# Fitting a nanobody to a DUF1064 domain-containing protein

This site on a DUF1064 domain-containing protein mixes aliphatic and aromatic side chains with charged ones, across helix, strands and loops. A binder has to cover the nonpolar surface while leaving each charge either a partner or access to water. Here the binder is a nanobody, with three variable loops (CDR1, CDR2 and CDR3) on a supporting framework.

Target sequence: MNQTEARYAEHLAALERAGKIVGWDYEGLKLRLADKTFYTPDFLVIRASGVVELHEVKGHWEDDARVKIKVAAKQKPWFTFVAVKPGKRGEWEVERF

Starting nanobody: QVQLVETGGGLVQPGGSLRLSCTASGFPFSKAVMRWVRQAPGKGLEWLSGISRKGDLTTYADSVKGRFTISRDNAKNTLYLQMNSLQPDDTAVYFCAALNILIKISPGVIEFYFYWGQGTQVTVSS

A model of the two together, with the target as the first chain:
Amino acid sequence: MNQTEARYAEHLAALERAGKIVGWDYEGLKLRLADKTFYTPDFLVIRASGVVELHEVKGHWEDDARVKIKVAAKQKPWFTFVAVKPGKRGEWEVERF
Amino acid sequence: QVQLVETGGGLVQPGGSLRLSCTASGFPFSKAVMRWVRQAPGKGLEWLSGISRKGDLTTYADSVKGRFTISRDNAKNTLYLQMNSLQPDDTAVYFCAALNILIKISPGVIEFYFYWGQGTQVTVSS
């Protein structure tokens, strides 16, 4: 776990304490995208609505990382895939797929 | 059926230490995210600490960070809370809580269950 992921875990813990999410786990779901090709999103998040989100923390943007997220989102449309990155004022910038 | 049983509470002097245990049965402990929560006299529930299924990520409320340590032993179905440097305002009933998540990938149905223990009293007093 890198420092940015640890900071996001603290953010998720705060959201849980505030009742804004039901719960969350670190690397809680490993997805098979193809034969011998796997993707484990950084965080599993359960919204109060019951929607399951899979969050990827991006400290550095790479085009290859987006490929796995886009493939996963198309294969598993019942999950919401989200990439998050630190914003300038301590907020989190969010991209949904 | 499902049981979470907290033990290790008691009376301790300020500055002392206690280790709480929470023994689980009736569900797959290793697949549950675990939490410690407390309730002080006349107050609401206070979330204290969380730990991932594998035990490789821990989080803490600011009020206990640096003094309390959450851990788990999945082979023994037991959750722990090591409490150091205890002060009178740590006096509370301490509960363990479990969130068991069952994901059915197709059609994407999620089932999740909350389980709570009965609590164990911790009293910090001279």
């Amino acid at each position: 776990m890198n420092q940015t992921e640890a900071r996001y875990a603290e953010h998720l813990a705060a959201l849980e304490r505030a009742g804004k999410i039901v719960g969350w786990d670190y690397e809680g779901l490993k997805l098979r995208l193809a034969d011998k090709t796997f993707y484990t999103p950084d965080f599993l998040v359960i919204r109060a609505s019951g929607v399951v989100e899979l969050h990827e923390v991006k400290g550095h943007w790479e085009d290859d990382a987006r490929v796995k997220i886009k493939v996963a989102a198309k294969q598993k449309p019942w999950f919401t895939f989200v990439a998050v990155k630190p914003g300038k004022r301590g907020e989190w910038e969010v991209e949904r797929f | 059926q499902v049981q979470l049983v907290e033990t290790g509470g008691g009376l301790v002097q300020p500055g002392g230490s206690l280790r709480l245990s929470c023994t689980a049965s009736g569900f797959p402990f290793s697949k549950a995210v675990m939490r410690w929560v407390r309730q002080a006299p006349g107050k609401g529930l206070e979330w204290l600490s969380g730990i991932s299924r594998k035990g490789d990520l821990t989080t803490y409320a600011d009020s206990v960070k640096g003094r309390f340590t959450i851990s788990r032993d999945n082979a023994k179905n037991t959750l722990y809370l090591q409490m150091n440097s205890l002060q009178p305002d740590d006096t509370a009933v301490y509960f363990c809580a479990a969130l068991n998540i069952l994901i059915k990938i197709s059609p994407g149905v999620i089932e999740f269950y909350f389980y709570w223990g009965q609590g164990t009293q911790v009293t910090v007093s001279s």

Every structure and every gain, loss or tie described here is estimated by computation rather than measured. Numbering is sequential along each chain and follows no antibody scheme. All substitutions are in the nanobody, and each mutant is built from and compared with the template, meaning the best design so far.

## 1. D56N+P107A

In CDR2, D56 rests against the target's Y26, close to the like charge of E27. In CDR3, P107 grazes the target's W78.

Predicted affinity increases, and this mutant becomes the template. N56 keeps the Y26 contact, while A107 has no steady partner. Replacing a carboxylate with a similarly sized amide plausibly relieves repulsion, though removing the proline could also contribute.

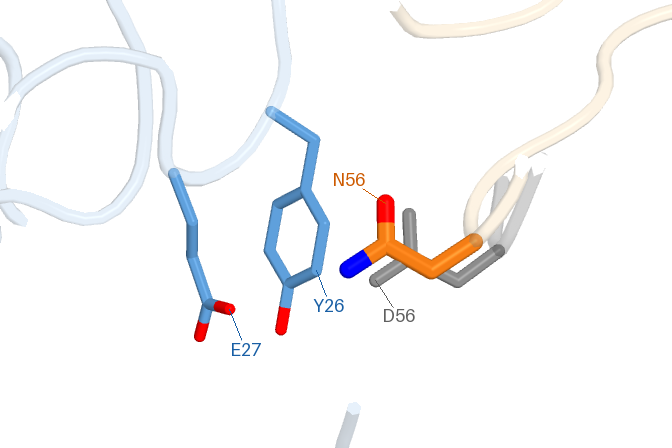
D56N beside target Y26 and E27, with the old side chain gray, the new one orange and target residues blue. Here and below, any dashes link polar atoms that lie close in one sampled model; a bond that most other predictions lack is treated as absent in the text.

## 2. L57F+F114L

L57 in CDR2 nestles among the target's M1, A9, W24 and Y26, and F114 in CDR3 lies against target V22.

The mutant ranks far worse and is set aside. No reliable bound arrangement emerges, so there are no new contacts to read. A phenyl ring may be too bulky at 57, but this pair alone cannot show which substitution is responsible.

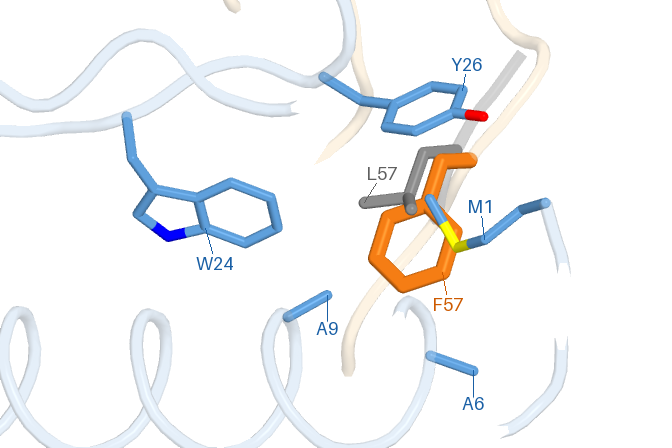
L57F among target M1, A6, A9, W24 and Y26.

## 3. N100H+F114L

Both positions are in CDR3, where N100 has no consistent target contact and F114 meets the target's V22.

Predicted affinity increases sharply, and both substitutions carry forward. Neither H100 nor L114 holds a steady contact, so the contacts leave the gain unexplained. Since F114L is acceptable here, L57F becomes the likelier cause of the previous loss.

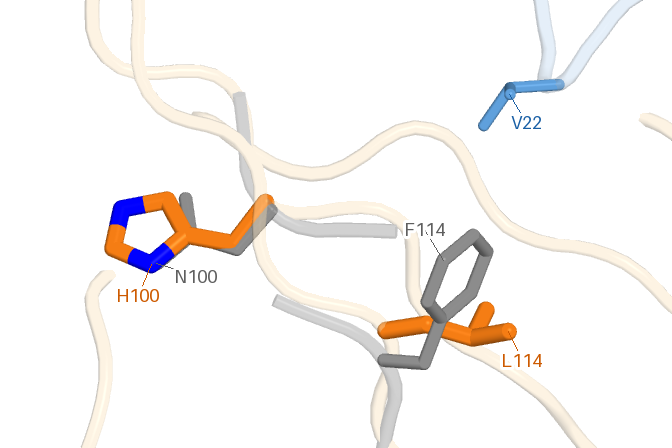
F114L and N100H, shown with target V22.

## 4. V33E

V33 in CDR1 sits against D25, on a strand of the target.

This substitution is expected to hurt badly, and the template keeps valine. The model finds no dependable pose. The likely reason is that glutamate brings a longer, negatively charged side chain up to an aspartate, which already forms a salt bridge with the nanobody's R53.

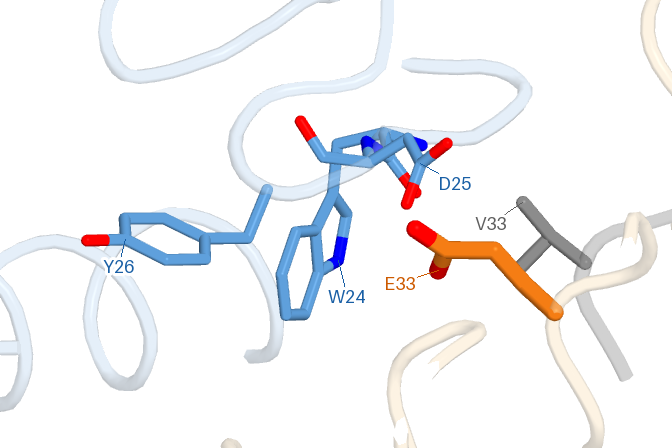
V33E near target W24, D25 and Y26.

## 5. L57I+L99I

L57 touches the target's M1, A9, W24 and Y26, while L99 in CDR3 lies on target G23.

The pair ranks worse and is dropped. I57 loses A9, and neighbouring N56 loses its packing against Y26. I99 only brushes target E16, V22, G23 and I46, and contacts gained elsewhere evidently do not compensate. Isoleucine branches closer to the backbone than leucine, so shape may be the problem at either position.

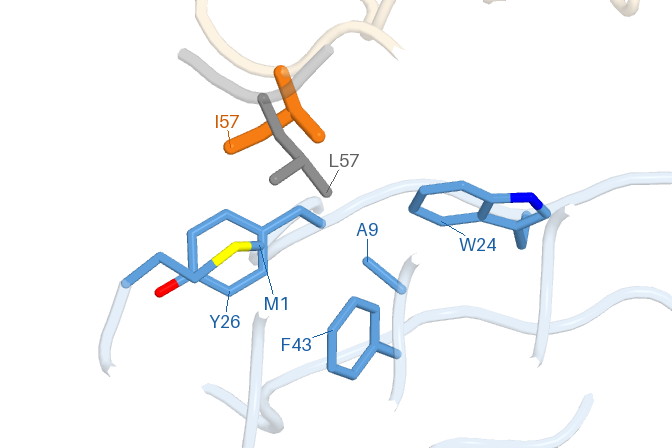
L57I with target M1, A9, W24, Y26 and F43.

## 6. N56D+L57I

These CDR2 neighbours share the target's Y26, and L57 also reaches M1, A9 and W24.

Predicted affinity decreases steeply, leaving the template unchanged. I57 again misses A9, and D56 scarcely meets Y26. Returning a negative charge to the vicinity of target E27 probably adds to the cost. That agrees with the first mutant, although neither isolates position 56.

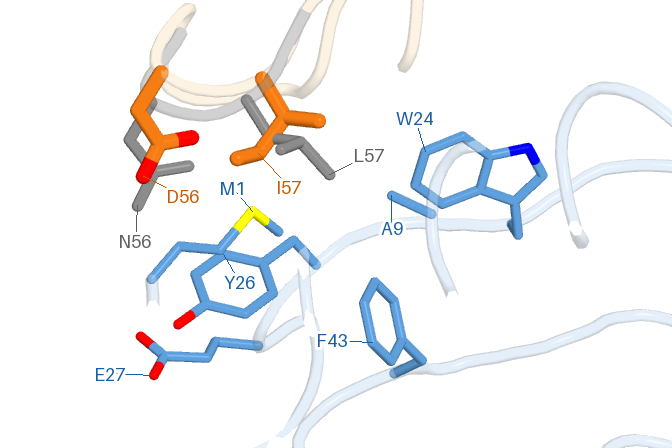
L57I and N56D with target M1, A9, W24, Y26, E27 and F43.

## 7. S52K+N56L

In CDR2, S52 lightly touches the target's D25 and Y26, and N56 leans on Y26.

The result ranks far worse and is not kept. K52 lies against target W24 and D25 and hydrogen-bonds to the W24 backbone, but L56 has no lasting contact. Despite some gains elsewhere, the nanobody's R53 loses its backbone hydrogen bond to D25, and L57 loses target A9. Lysine seems a natural match for an acidic patch, yet its length may displace interactions already there.

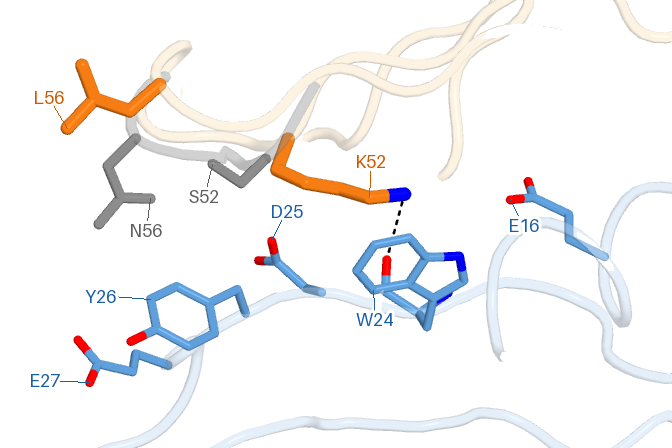
S52K and N56L with target E16, W24, D25, Y26 and E27.

## 8. A107S

A107 in CDR3 makes no persistent contact with the target.

Predicted affinity increases, and serine joins the template. S107 itself only skims target W78, but the nanobody's I103 gains target L44 and V52, and its L57 gains F43. The benefit is probably indirect: a small polar residue may favor a loop shape that seats the hydrophobic side chains better.

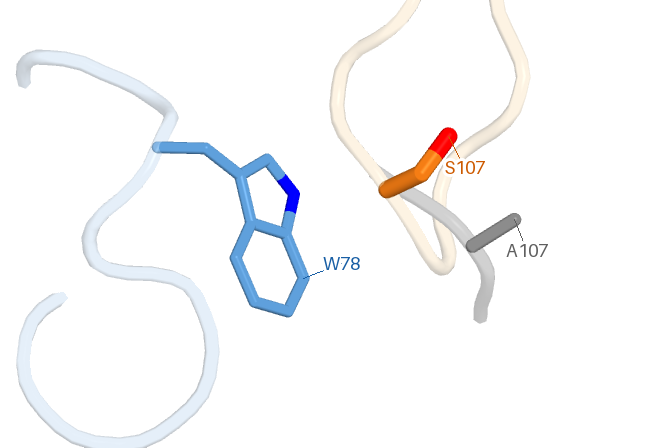
A107S beside target W78.

## 9. G108L+F112W

Within CDR3, G108 grazes the target's W78 and F79, while F112 covers the target strand residues V22 and I46.

Together these substitutions are expected to hurt, so neither is retained. L108 presses on W78, and W112 keeps the same partners as before. Some contacts appear elsewhere, but the nanobody's L57, T59 and I103 lose target F43, A9 and L44, respectively. Added bulk at either position may shift how the nanobody sits.

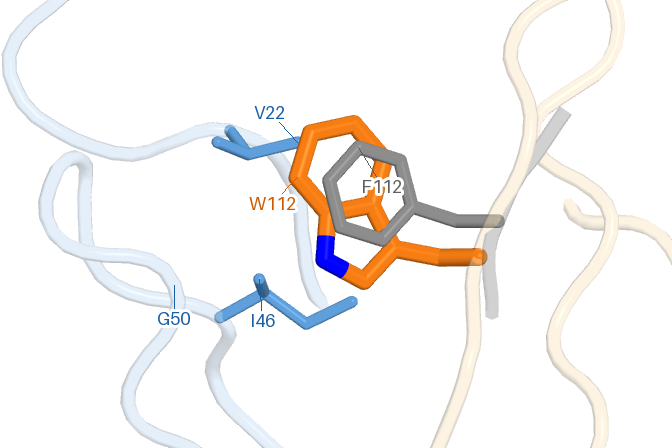
F112W with target V22, I46 and G50.

## 10. S106I

In the template, S106 of CDR3 makes only glancing contact with target W78.

The mutant ranks worse, and serine stays. I106 touches W78 just as lightly, so the contacts offer no clear explanation. Perhaps the branched side chain constrains the loop, or adds nonpolar surface that is never buried.

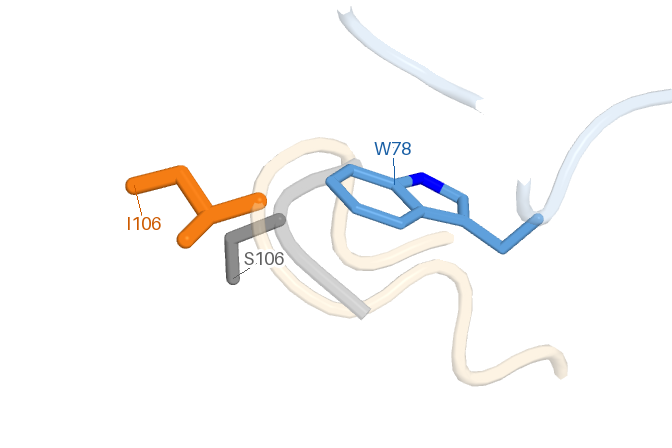
S106I beside target W78.

## 11. I101Q+F112M

I101 in CDR3 rests on the target's I46, and F112 on both V22 and I46.

Predicted affinity is essentially unchanged, and the template stands. Q101 keeps I46, adds target G23 and hydrogen-bonds to the W24 backbone, while M112 preserves the contacts of the ring it replaces. The salt bridge from framework K65 to target E10 is lost. Gains and losses may cancel, especially as a new hydrogen bond must repay the cost of shedding water.

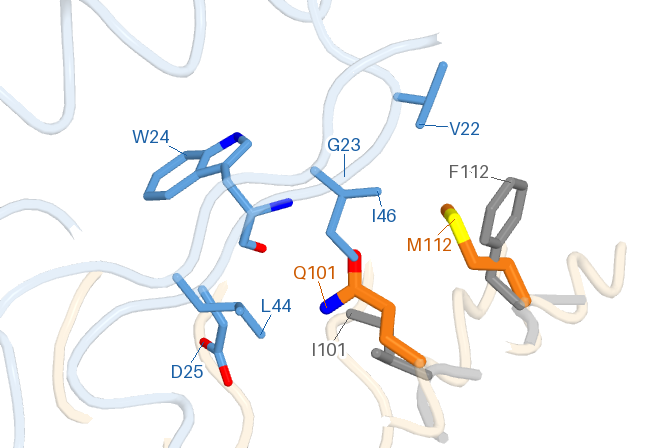
I101Q and F112M with target V22, G23, W24, D25, L44 and I46.

## 12. L57Y+I105L

L57 now contacts the target's M1, A9, W24, Y26 and F43. I105 in CDR3 lies against target L29, L31 and K76 and makes a backbone hydrogen bond to W78.

A large decrease in predicted affinity rules this pair out. Y57 hydrogen-bonds to target E10 but gives up Y26 and F43. L105 touches target L29 and F79, without the bond to W78. Either change could matter, though the result fits the earlier suspicion that an aromatic ring suits position 57 poorly.

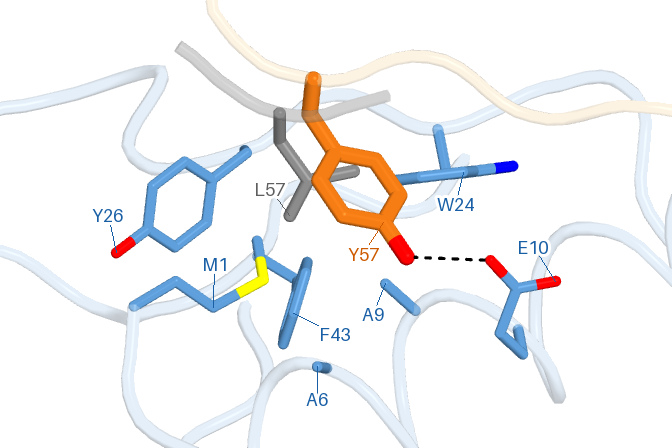
L57Y among target M1, A6, A9, E10, W24, Y26 and F43.

## 13. G108A

G108 in CDR3 lies just within reach of the target's W78 and F79.

Adding a methyl group is expected to hurt, and glycine remains. A108 settles against W78, while the nanobody's I110 trades target I46 for F79 and its I103 loses V52. Both alanine and leucine at 108 add contact in mutants that rank worse, suggesting that the loop needs glycine's small size or backbone freedom.

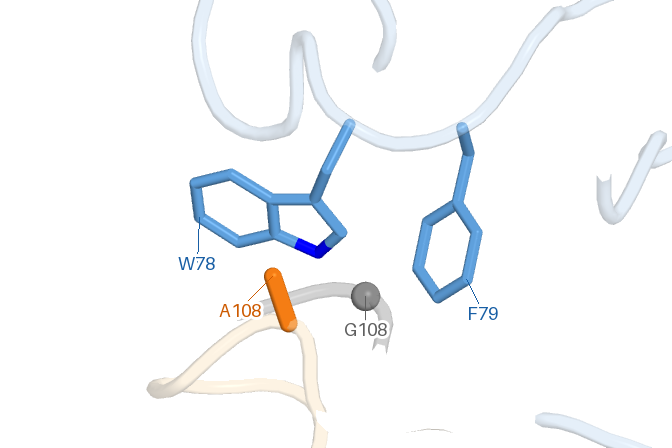
G108A with target W78 and F79.

## 14. I105F+S106F

I105 holds the target's L29, L31 and K76, with its backbone hydrogen bond to W78. Its neighbour S106 brushes W78.

This mutant ranks far worse and is discarded. F105 only skims L29 and W78, the hydrogen bond disappears, and F106 finds no steady partner. The nanobody's I103 also loses target L44 and V52. The adjacent rings probably cannot be accommodated without lifting this part of CDR3.

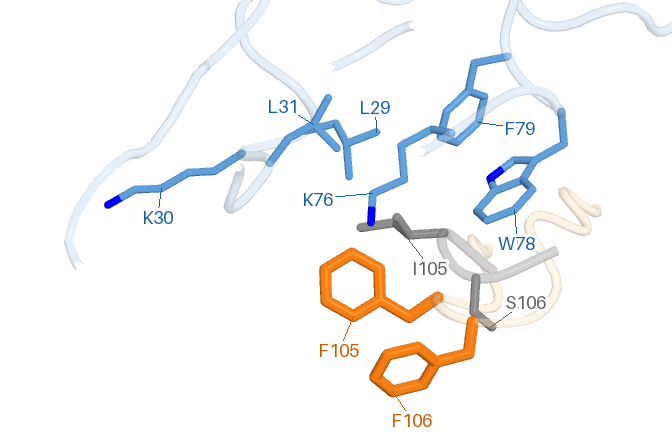
I105F and S106F with target L29, K30, L31, K76, W78 and F79.

## 15. S107P

S107 lightly touches target W78, and this substitution restores the starting residue.

Predicted affinity decreases greatly, so the template keeps serine. P107 also grazes W78, but the contacts that arrived with serine vanish: I103 with target L44 and V52, and L57 with F43. Proline restricts the backbone and lacks an amide hydrogen, so it may distort the loop. Serine outranks both alanine and proline in direct comparisons.

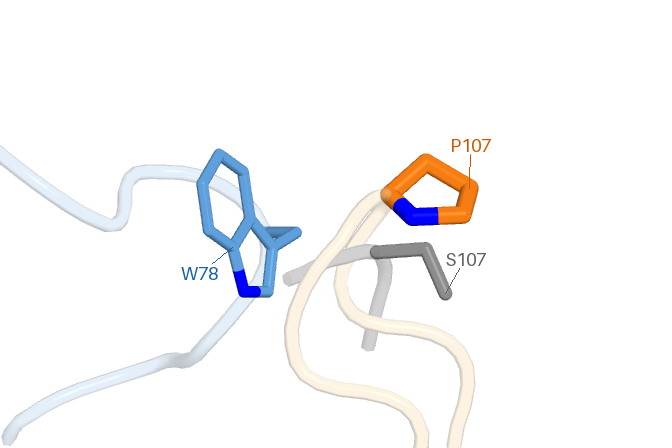
S107P beside target W78.

## 16. I105L+F112Y

I105 contacts the target's L29, L31 and K76 and has the backbone hydrogen bond to W78. F112 covers target V22 and I46.

The mutant ranks about level with the template and does not replace it. L105 lies against target L29 and F79 and this time retains the hydrogen bond, while Y112 keeps V22 and I46. Both conservative changes appear tolerated, which points toward L57Y as the main liability in mutant 12.

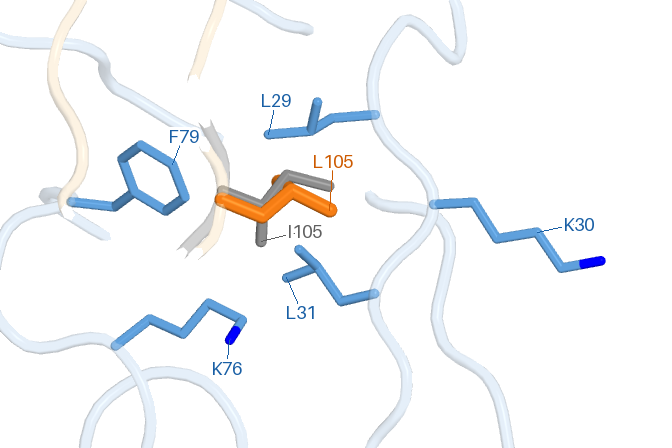
I105L with target L29, K30, L31, K76 and F79.

## The final design and what this target wants

The best design is mutant 8, which carries D56N+N100H+P107S+F114L relative to the start. It ranks far better than the starting nanobody, and its interface is predicted with confidence.

Final nanobody: QVQLVETGGGLVQPGGSLRLSCTASGFPFSKAVMRWVRQAPGKGLEWLSGISRKGNLTTYADSVKGRFTISRDNAKNTLYLQMNSLQPDDTAVYFCAALHILIKISSGVIEFYLYWGQGTQVTVSS

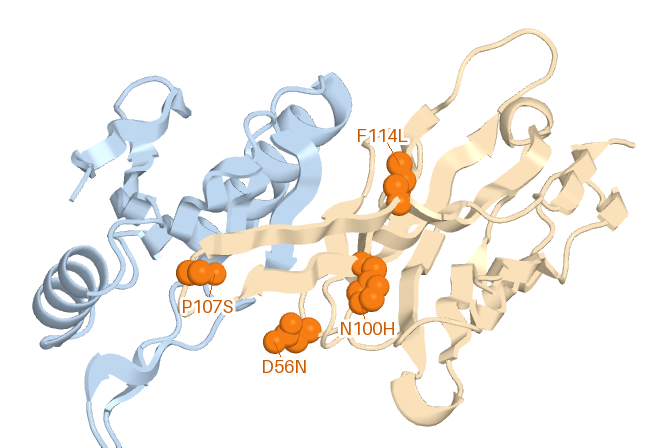
The whole final complex, with the target pale blue, the nanobody pale orange and side chains that differ from the start as orange spheres.

The predictions favor closely fitted hydrophobic side chains in both CDR2 and CDR3. In CDR2, L57 fills the space among target M1, A9, W24, Y26 and F43, with T59 alongside. Every mutant replacing this leucine ranks worse, although each carries another substitution. In CDR3, L99, I101, I103, I110 and F112 cover the target surface around V22, L44, I46 and V52. Position 105 appears to suit isoleucine or leucine with the backbone hydrogen bond to target W78 intact. Position 112 accepts methionine or tyrosine, and 101 accepts glutamine, in the combinations tried.

Around this packing, the modelled interface pairs the nanobody's R35, R53 and K65 with target E16, D25 and E10, respectively. The favored design has valine at 33 and neutral asparagine at 56, along with H100 and L114, whose joint benefit remains unexplained. The predictions also prefer the small residues S106, S107 and G108, probably for the loop shape they allow.

The changes they disfavor are negative charge near target D25 and E27, proline at 107, larger side chains at 106 or 108 and, less certainly, lysine at 52 and aromatic rings at 57 or 105. At this site, an added contact is not expected to help if it unseats the packing around it.